Client: How can a small binder hold a site that mixes greasy side chains with charged groups and exposed backbone? The target is a tail assembly chaperone from Rhodococcus sp. D2-41, and the binder has 69 residues.

Target: MAVQKKARTAKPVIARELALEDFEEQALDALGSVPGITLILKTGEKVTIPHPMLVDDERQEVIERVQSGKDLDIKKVEVTDEDGNVTVEEVLGDTIDGEPAGAFSKRLALAILGEADYATFAAGGGKSGHVVLAWRTLTEGMDPKASN

Starting binder: MKALKYLLKRGDPDSALHVYFYLVPKAEKGELTPEEEKYFKRAKEILEEASKNPEKYSPFQGFKEVLFR

Structure prediction before any mutation:
């Protein structure tokens, strides 16, 4: 016997007590999103880009560090204005501890997937841009097409 | 934020992508300052132009529909 009740509208309702998995499901359903995107590589292997709200706190910190550029070395550059005055400004460099940092898209993809999954992804012909695209697509559901 | 300004002055699409992803969480919350809105808009312009050159910037073709709408 199948018992099916039609929930009222899709308005989010936070009950006083919910299992964690049920809360996550309700939140994703309210946002019209999915828990992740699974990419199928040329090798047949699969990697999953998780929805940002399901990323654990430790992984989120790594992602935020890349997005803010906090791991990049600071570079001092001299800027000459129209009057010939030289000032020194601090900018984000392109090294980490003196070594080439690599592309932002690669560093972000690595932070999102982690080292093991990134290695599988890259060996299977994946491009870091596809990871960041998938990540962005997932977060777009959190802001349902607001006019920006 | 001077760091974002100088990423944009490089003019390359990867630096613009960095600025974009740095600012997109604040943009979605409606929390960009006027200066940050200028940087965010400029980053999107650079990425849109890069998307027109698939031979050099092929990964960015997929971003056009996500980043610039």
């Amino acid at each position: 016997m199948a018992v099916q009740k039609k929930a009222r509208t899709a308005k989010p309702v936070i009950a006083r007590e919910l299992a964690l998995e049920d809360f996550e499901e309700q939140a994703l359903d309210a946002l019209g999103s999915v828990p992740g995107i699974t990419l199928i590589l040329k090798t047949g292997e699969k990697v999953t880009i998780p929805h940002p709200m399901l990323v654990d706190d430790e992984r989120q910190e790594v992602i935020e560090r890349v997005q803010s550029g906090k791991d990049l070395d600071i570079k001092k550059v001299e800027v000459t204005d129209e009057d010939g005055n030289v000032t020194v400004e601090e900018v984000l460099g392109d090294t980490i501890d003196g070594e080439p940092a690599g592309a932002f898209s690669k560093r972000l993809a690595l932070a999102i997937l982690g080292e093991a999954d990134y290695a599988t992804f890259a060996a299977g012909g994946g491009k870091s841009g596809h990871v960041v695209l998938a990540w962005r697509t997932l977060t777009e559901g959190m802001d349902p097409k607001a006019s920006n | 934020m001077k760091a974002l300004k100088y990423l944009l002055k490089r003019g390359d699409p990867d630096s613009a992508l960095h600025v974009y992803f740095y600012l997109v969480p604040k943009a979605e919350k409606g929390e960009l300052t006027p200066e940050e809105e200028k940087y965010f808009k400029r980053a999107k312009e650079i990425l849109e132009e890069a998307s027109k050159n698939p031979e050099k910037y092929s990964p960015f073709q997929g971003f056009k529909e996500v980043l610039f709408r």

Consultant: It has to cover nonpolar surface while giving any buried polar groups a partner to replace water. The target's helices present F104, L108, V132 and L133 alongside charged R136, and a strand presents V91 and L92. Every structure and outcome here is computed, not measured.

Client: Binder loop residue V66 only grazes target L133. What's the predicted binding outcome of V66I?

Consultant: No meaningful shift. The longer isoleucine rests against L133 and the pose moves, but the added contact brings no evident benefit, so the starting design stays.

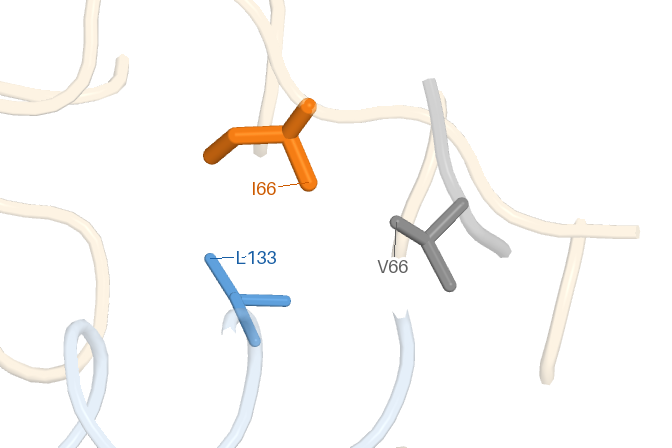
V66I beside target L133, with the old binder laid onto the new pose; in close-ups the old side chain is gray, the new one orange and target residues blue. Here and below, any dashes link polar atoms that lie close in one sampled model; some don't hold up in repeat predictions, and the text doesn't count them.

Client: In the binder's second helix, H18 hydrogen-bonds to target Q67's backbone and touches F104. Binder F21 lies against target F104, L108, V132 and R136, and binder Y22 against target S68. Say we engineer H18V+F21W+Y22H. Gain, loss, or no real change?

Consultant: A predicted loss, with no reliable pose. Valine cannot make histidine's side-chain hydrogen bond, and tryptophan may crowd the site, but their effects can't be separated.

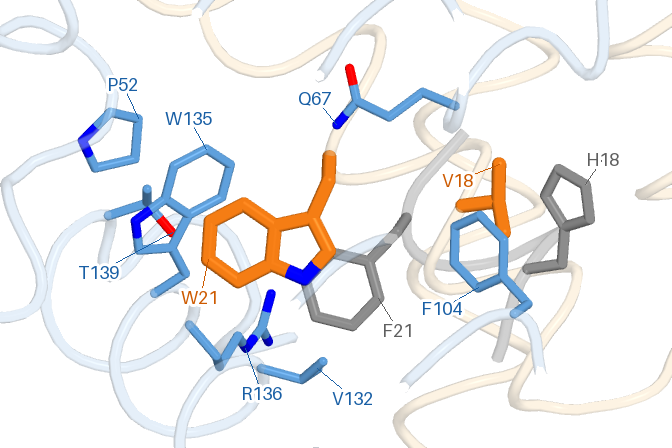
F21W and H18V with target Q67, F104, V132, W135 and R136.

Client: Describe the change in predicted affinity from F21A alone, which removes that same ring.

Consultant: Predicted affinity falls, and the binder has no dependable placement. A methyl group probably leaves the target's hydrophobic patch around F104, L108 and V132 unfilled.

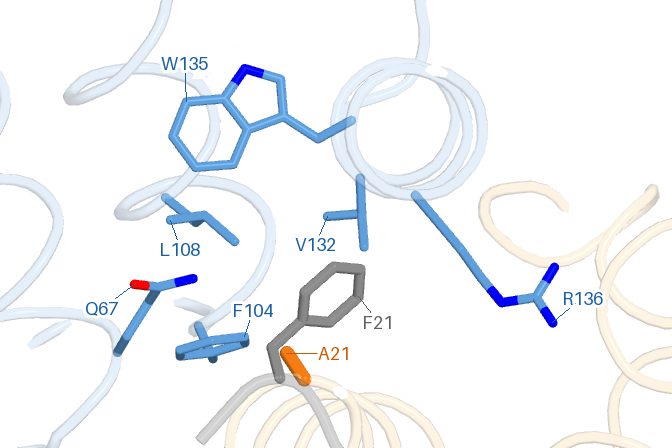
F21A with target F104, L108, V132 and R136.

Client: Also in the second helix, Y20 leans on and hydrogen-bonds to target R136, while binder E28 forms a salt bridge with it. After Y20Q+E28H, how well does this binder bind?

Consultant: Probably less well than before, and the modelled pose is uncertain. Removing both an aromatic face and a negative charge likely leaves the arginine poorly partnered, though either change could dominate.

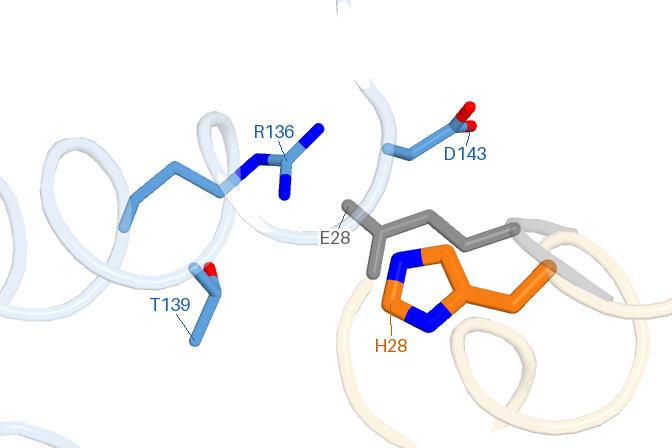
E28H laid onto the earlier pose, near target R136, T139 and D143.

Client: Back to binder H18, which contacts target Q67 and F104. What's the predicted outcome of H18F?

Consultant: A reduction, with no trustworthy pose. Phenylalanine keeps a ring but lacks nitrogens to bond with the target backbone, suggesting that this position needs more than aromatic bulk.

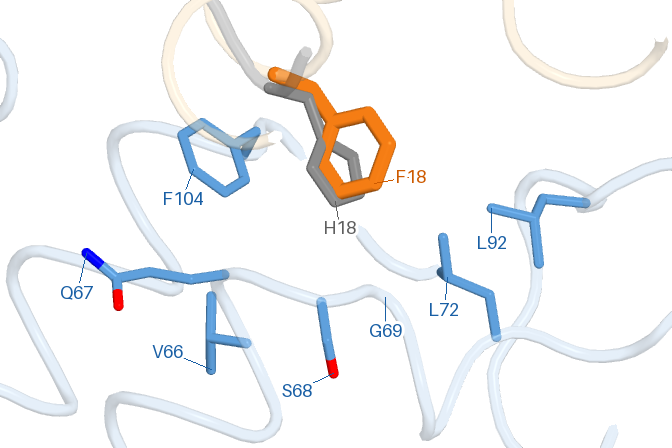
H18F with target V66, Q67, S68 and F104.

Client: R10, in the binder's first helix, just brushes target L92, G93 and D94. Say we engineer R10I+H18Q+Y22P, also replacing the residues against target Q67, F104 and S68. Gain, loss, or no real change?

Consultant: A predicted loss, and no pose is convincing. Proline tends to disrupt helices, and glutamine may not reproduce histidine's bonding geometry. No single change can be blamed.

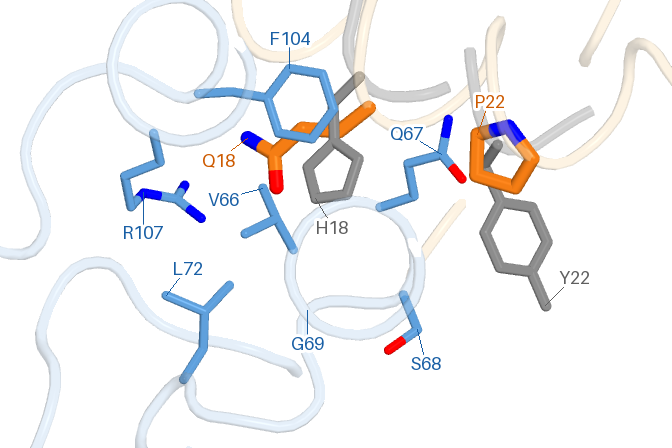
H18Q and Y22P with target V66, Q67, S68 and F104.

Client: A3, in the binder's first helix, sits against target L92. Describe the change in predicted affinity from A3S.

Consultant: Predicted affinity rises, making this the best design so far. Serine touches target V91 and L92 and hydrogen-bonds to L92's backbone. Its small hydroxyl probably satisfies an exposed strand edge without crowding it.

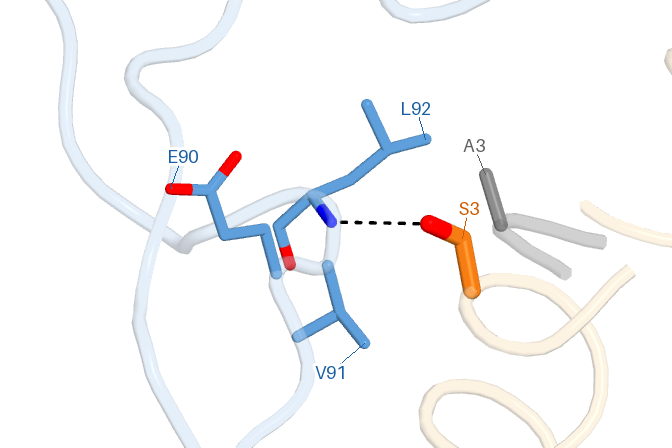
A3S with target E90, V91 and L92.

Client: Among the binder's loop residues, P59 skims target K127, G129 and H130, F63 covers G129 and L133, and L67 grazes R136. After P59N+F63L+L67K, how well does it bind?

Consultant: Probably about as well as before, so the prediction leaves the A3S design in place. N59 hydrogen-bonds to target S105, L63 meets H130 and L133, and K67 barely reaches E140. Binder F21 and E28 also gain contacts, yet these bring no net advantage.

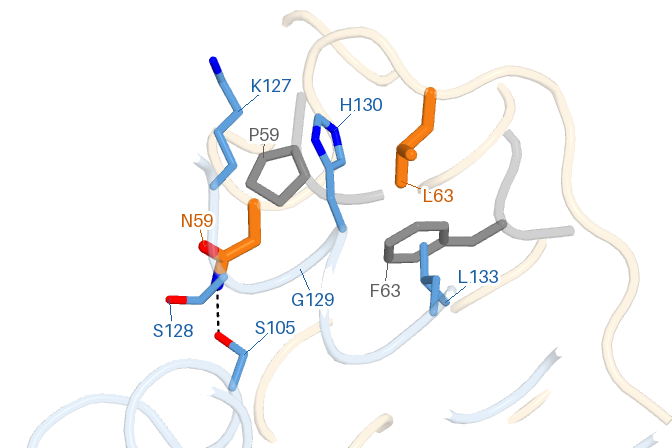
P59N and F63L with target S105, K127, H130 and L133.

Client: Binder R10 hardly touches target D94, and loop residue S58 hardly touches target K127. What's the predicted outcome of R10K+S58P?

Consultant: An improvement, and both changes carry forward. K10 forms a salt bridge with D94, and P58 lies against K127. Lysine may position its charge better, while proline may stiffen the loop. Either could account for the gain.

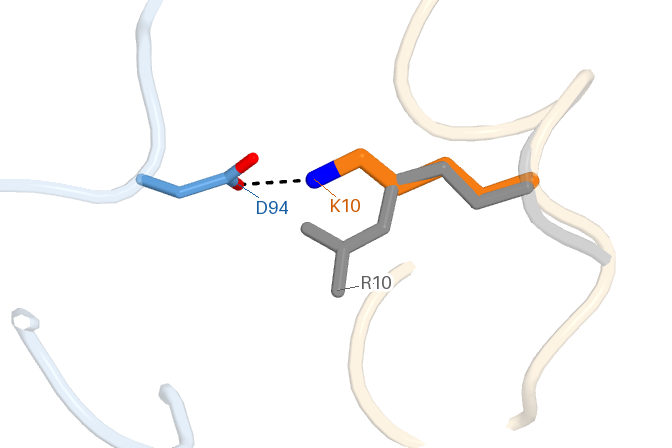
R10K beside target D94.

Client: The binder's F63 still covers target G129 and L133. Say we engineer F63V. Gain, loss, or no real change?

Consultant: No real change is predicted, and F63 stays. Valine barely reaches L133. With the earlier leucine mutant also holding level, the ring here looks dispensable.

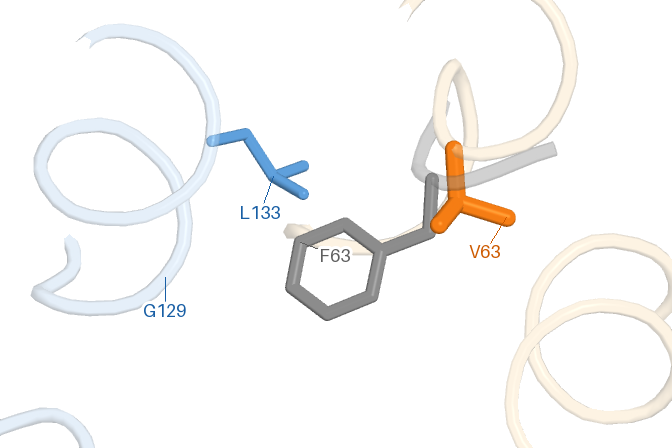
F63V with target G129 and L133.

Client: Binder E28 pairs with target R136, P59 brushes target K127 and G129, and the binder's loop residue F68 has no steady partner. Describe the change in predicted affinity from E28D+P59D+F68N.

Consultant: Predicted affinity rises, and this becomes the best design so far. D28 keeps the R136 salt bridge, despite lying near negative target D143. D59 forms a salt bridge with K127, while N68 stays unengaged. Binder F21 gains a backbone hydrogen bond to target Q67 and binder V24 meets R136, though binder L17 leaves target V132. The new charge pair may help, but it isn't tested alone.

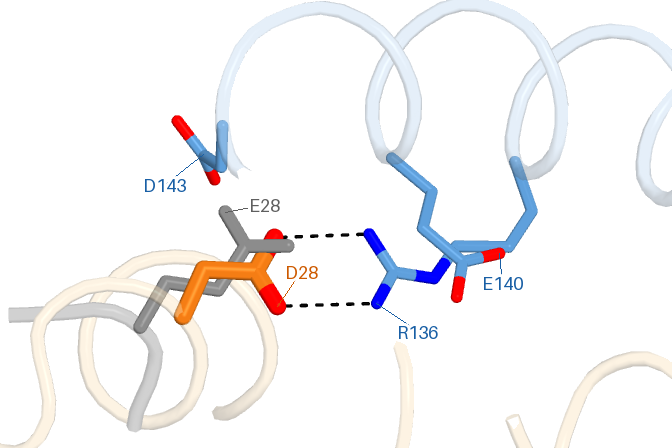
E28D with target R136, E140 and D143.

Client: K2, in the binder's first helix, touches target E89. Binder F21 occupies its hydrophobic patch and bonds to target Q67, and binder V24 rests on target R136. After K2I+F21M+V24Q, how well does it bind?

Consultant: Probably far less well, by the prediction. I2 moves onto target L92, and Q24 still touches R136. M21 keeps target F104, V132 and R136 but loses L108 and the Q67 bond. Binder S3 also lets go of L92, and binder Y6 loses a hydrogen bond to target K75. Poorer filling of the patch and a disturbed strand contact could both contribute.

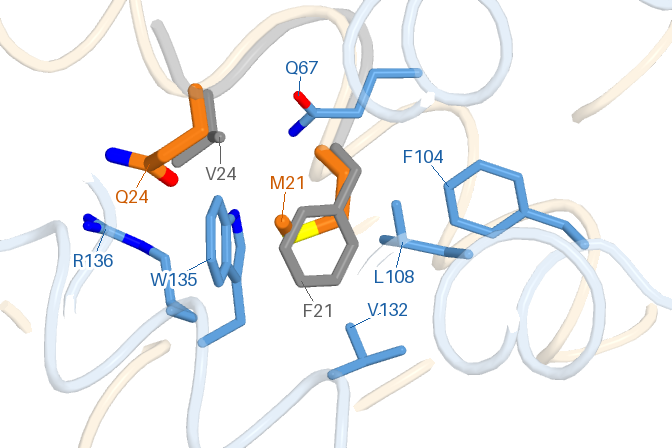
F21M and V24Q with target F104, L108, V132 and R136.

Client: Binder K2 touches target E89, L17 in the second helix touches target F104 and S105, and D59 pairs with target K127. What's the predicted outcome of K2Y+L17V+D59Y?

Consultant: A large reduction. Y2 spreads across target V77, V79, E89 and V91, but V17 keeps only F104, and Y59 touches K127 without a salt bridge. Binder H18 loses its bonds to the backbone of target V66 and Q67, and the binder's own V66 leaves target L133. Extra contact on the strands apparently cannot offset these losses.

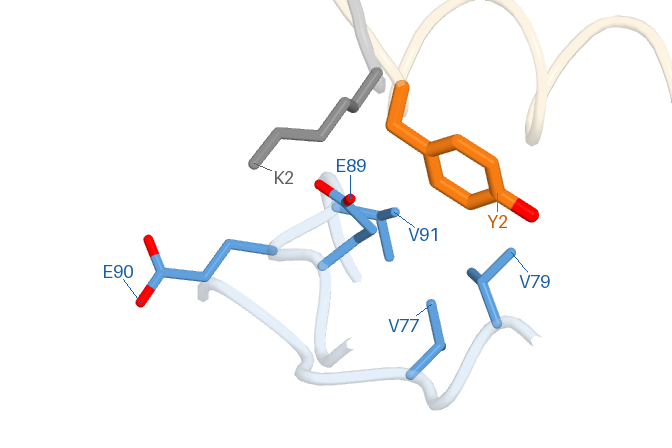
K2Y with target V77, V79, E89 and V91.

Client: The binder's loop residue K64 has no lasting target contact. Say we engineer K64E. Gain, loss, or no real change?

Consultant: No real change is expected, so it isn't kept. Glutamate finds no partner either, which probably explains why reversing the charge matters so little.

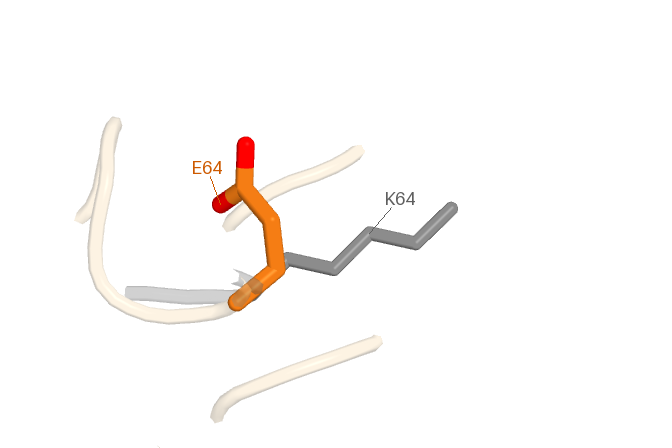
K64E, with no target residue close enough to be drawn.

Client: Describe the change in predicted affinity from L17R, replacing the binder leucine against target F104 and S105.

Consultant: Predicted affinity falls sharply, and no credible pose remains. A long, charged side chain probably fits badly beside F104, where burial would cost it its surrounding water.

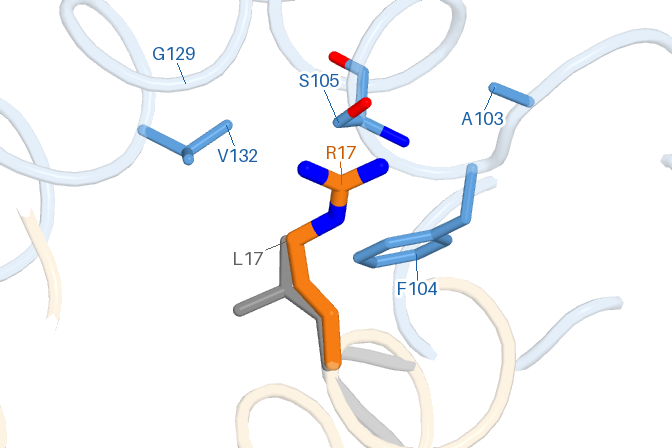
L17R laid onto the earlier pose, near target F104, S105 and V132.

Client: Binder Y22 touches target S68, E37 in the third helix has no steady contact, and binder V66 now rests on target L133 and R136. After Y22M+E37R+V66I, how well does it bind?

Consultant: Probably better than before, and on that prediction all three changes stay. M22 reaches target L92, I66 keeps L133 and R136, and R37 makes no stable contact. Binder L17 regains target V132, while F21 loses its Q67 hydrogen bond. Flexible methionine against leucine is a plausible source of the gain. V66I alone was neutral earlier, though in a different background.

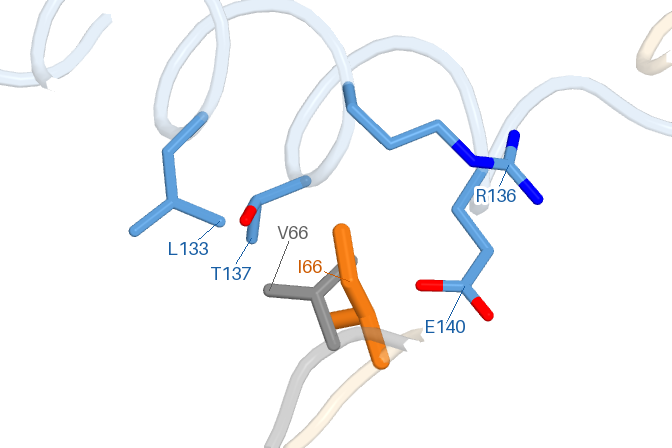
V66I with target L133, R136, T137 and E140.

Client: D14, in the binder's second helix, touches target A103 and F104 and hydrogen-bonds to the F104 and S105 backbone and to S105's side chain. Binder H18 bonds to the backbone of target V66 and Q67, and loop residue R69 pairs with target E140. What's the predicted outcome of D14R+H18Y+R69H?

Consultant: A large reduction, with no reliable pose. Arginine cannot accept hydrogen bonds as aspartate does, tyrosine is bulkier than histidine, and H69 would be mostly uncharged. Any of these could contribute.

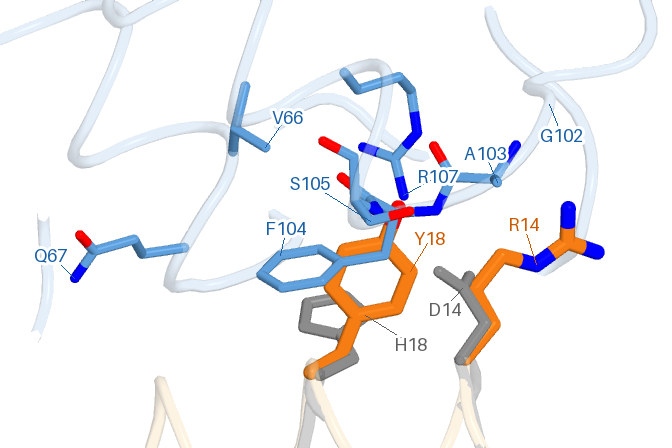
H18Y and D14R laid onto the earlier pose, near target V66, Q67, F104 and S105.

Client: Which design is best overall?

Consultant: The one carrying A3S+R10K+Y22M+E28D+E37R+S58P+P59D+V66I+F68N. It is predicted to bind far better than the start, with a confidently modelled interface.

Final binder: MKSLKYLLKKGDPDSALHVYFMLVPKADKGELTPEERKYFKRAKEILEEASKNPEKYPDFQGFKEILNR

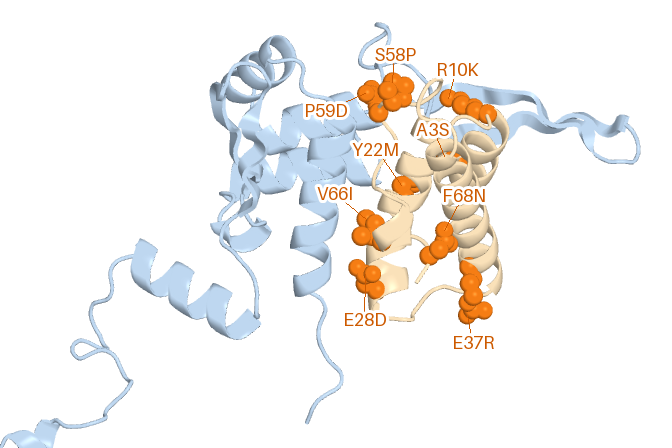
The final complex, with the target pale blue, the binder pale orange and side chains that differ from the start as orange spheres.

Client: What does this target want from a binder?

Consultant: The predictions favor a second helix with phenylalanine at 21 against target F104, L108 and V132, leucine at 17 beside it, and histidine at 18 bonding to the target backbone. Single changes support each. Binder D14's hydrogen bonds, and Y20 with an acid at 28 around target R136, also look valuable, though they are only changed in combination.

Around that core, the predictions favor a small hydroxyl at binder position 3 for target L92's backbone. With less certainty, they favor binder K10 opposite target D94, M22 against target L92, and D59 near target K127, although that last salt bridge is absent from the final model. Binder positions 63 and 64 appear tolerant. They argue against shrinking F21, putting arginine at 17, replacing H18 with a nonpolar ring, or trading core interactions for extra contact at the rim.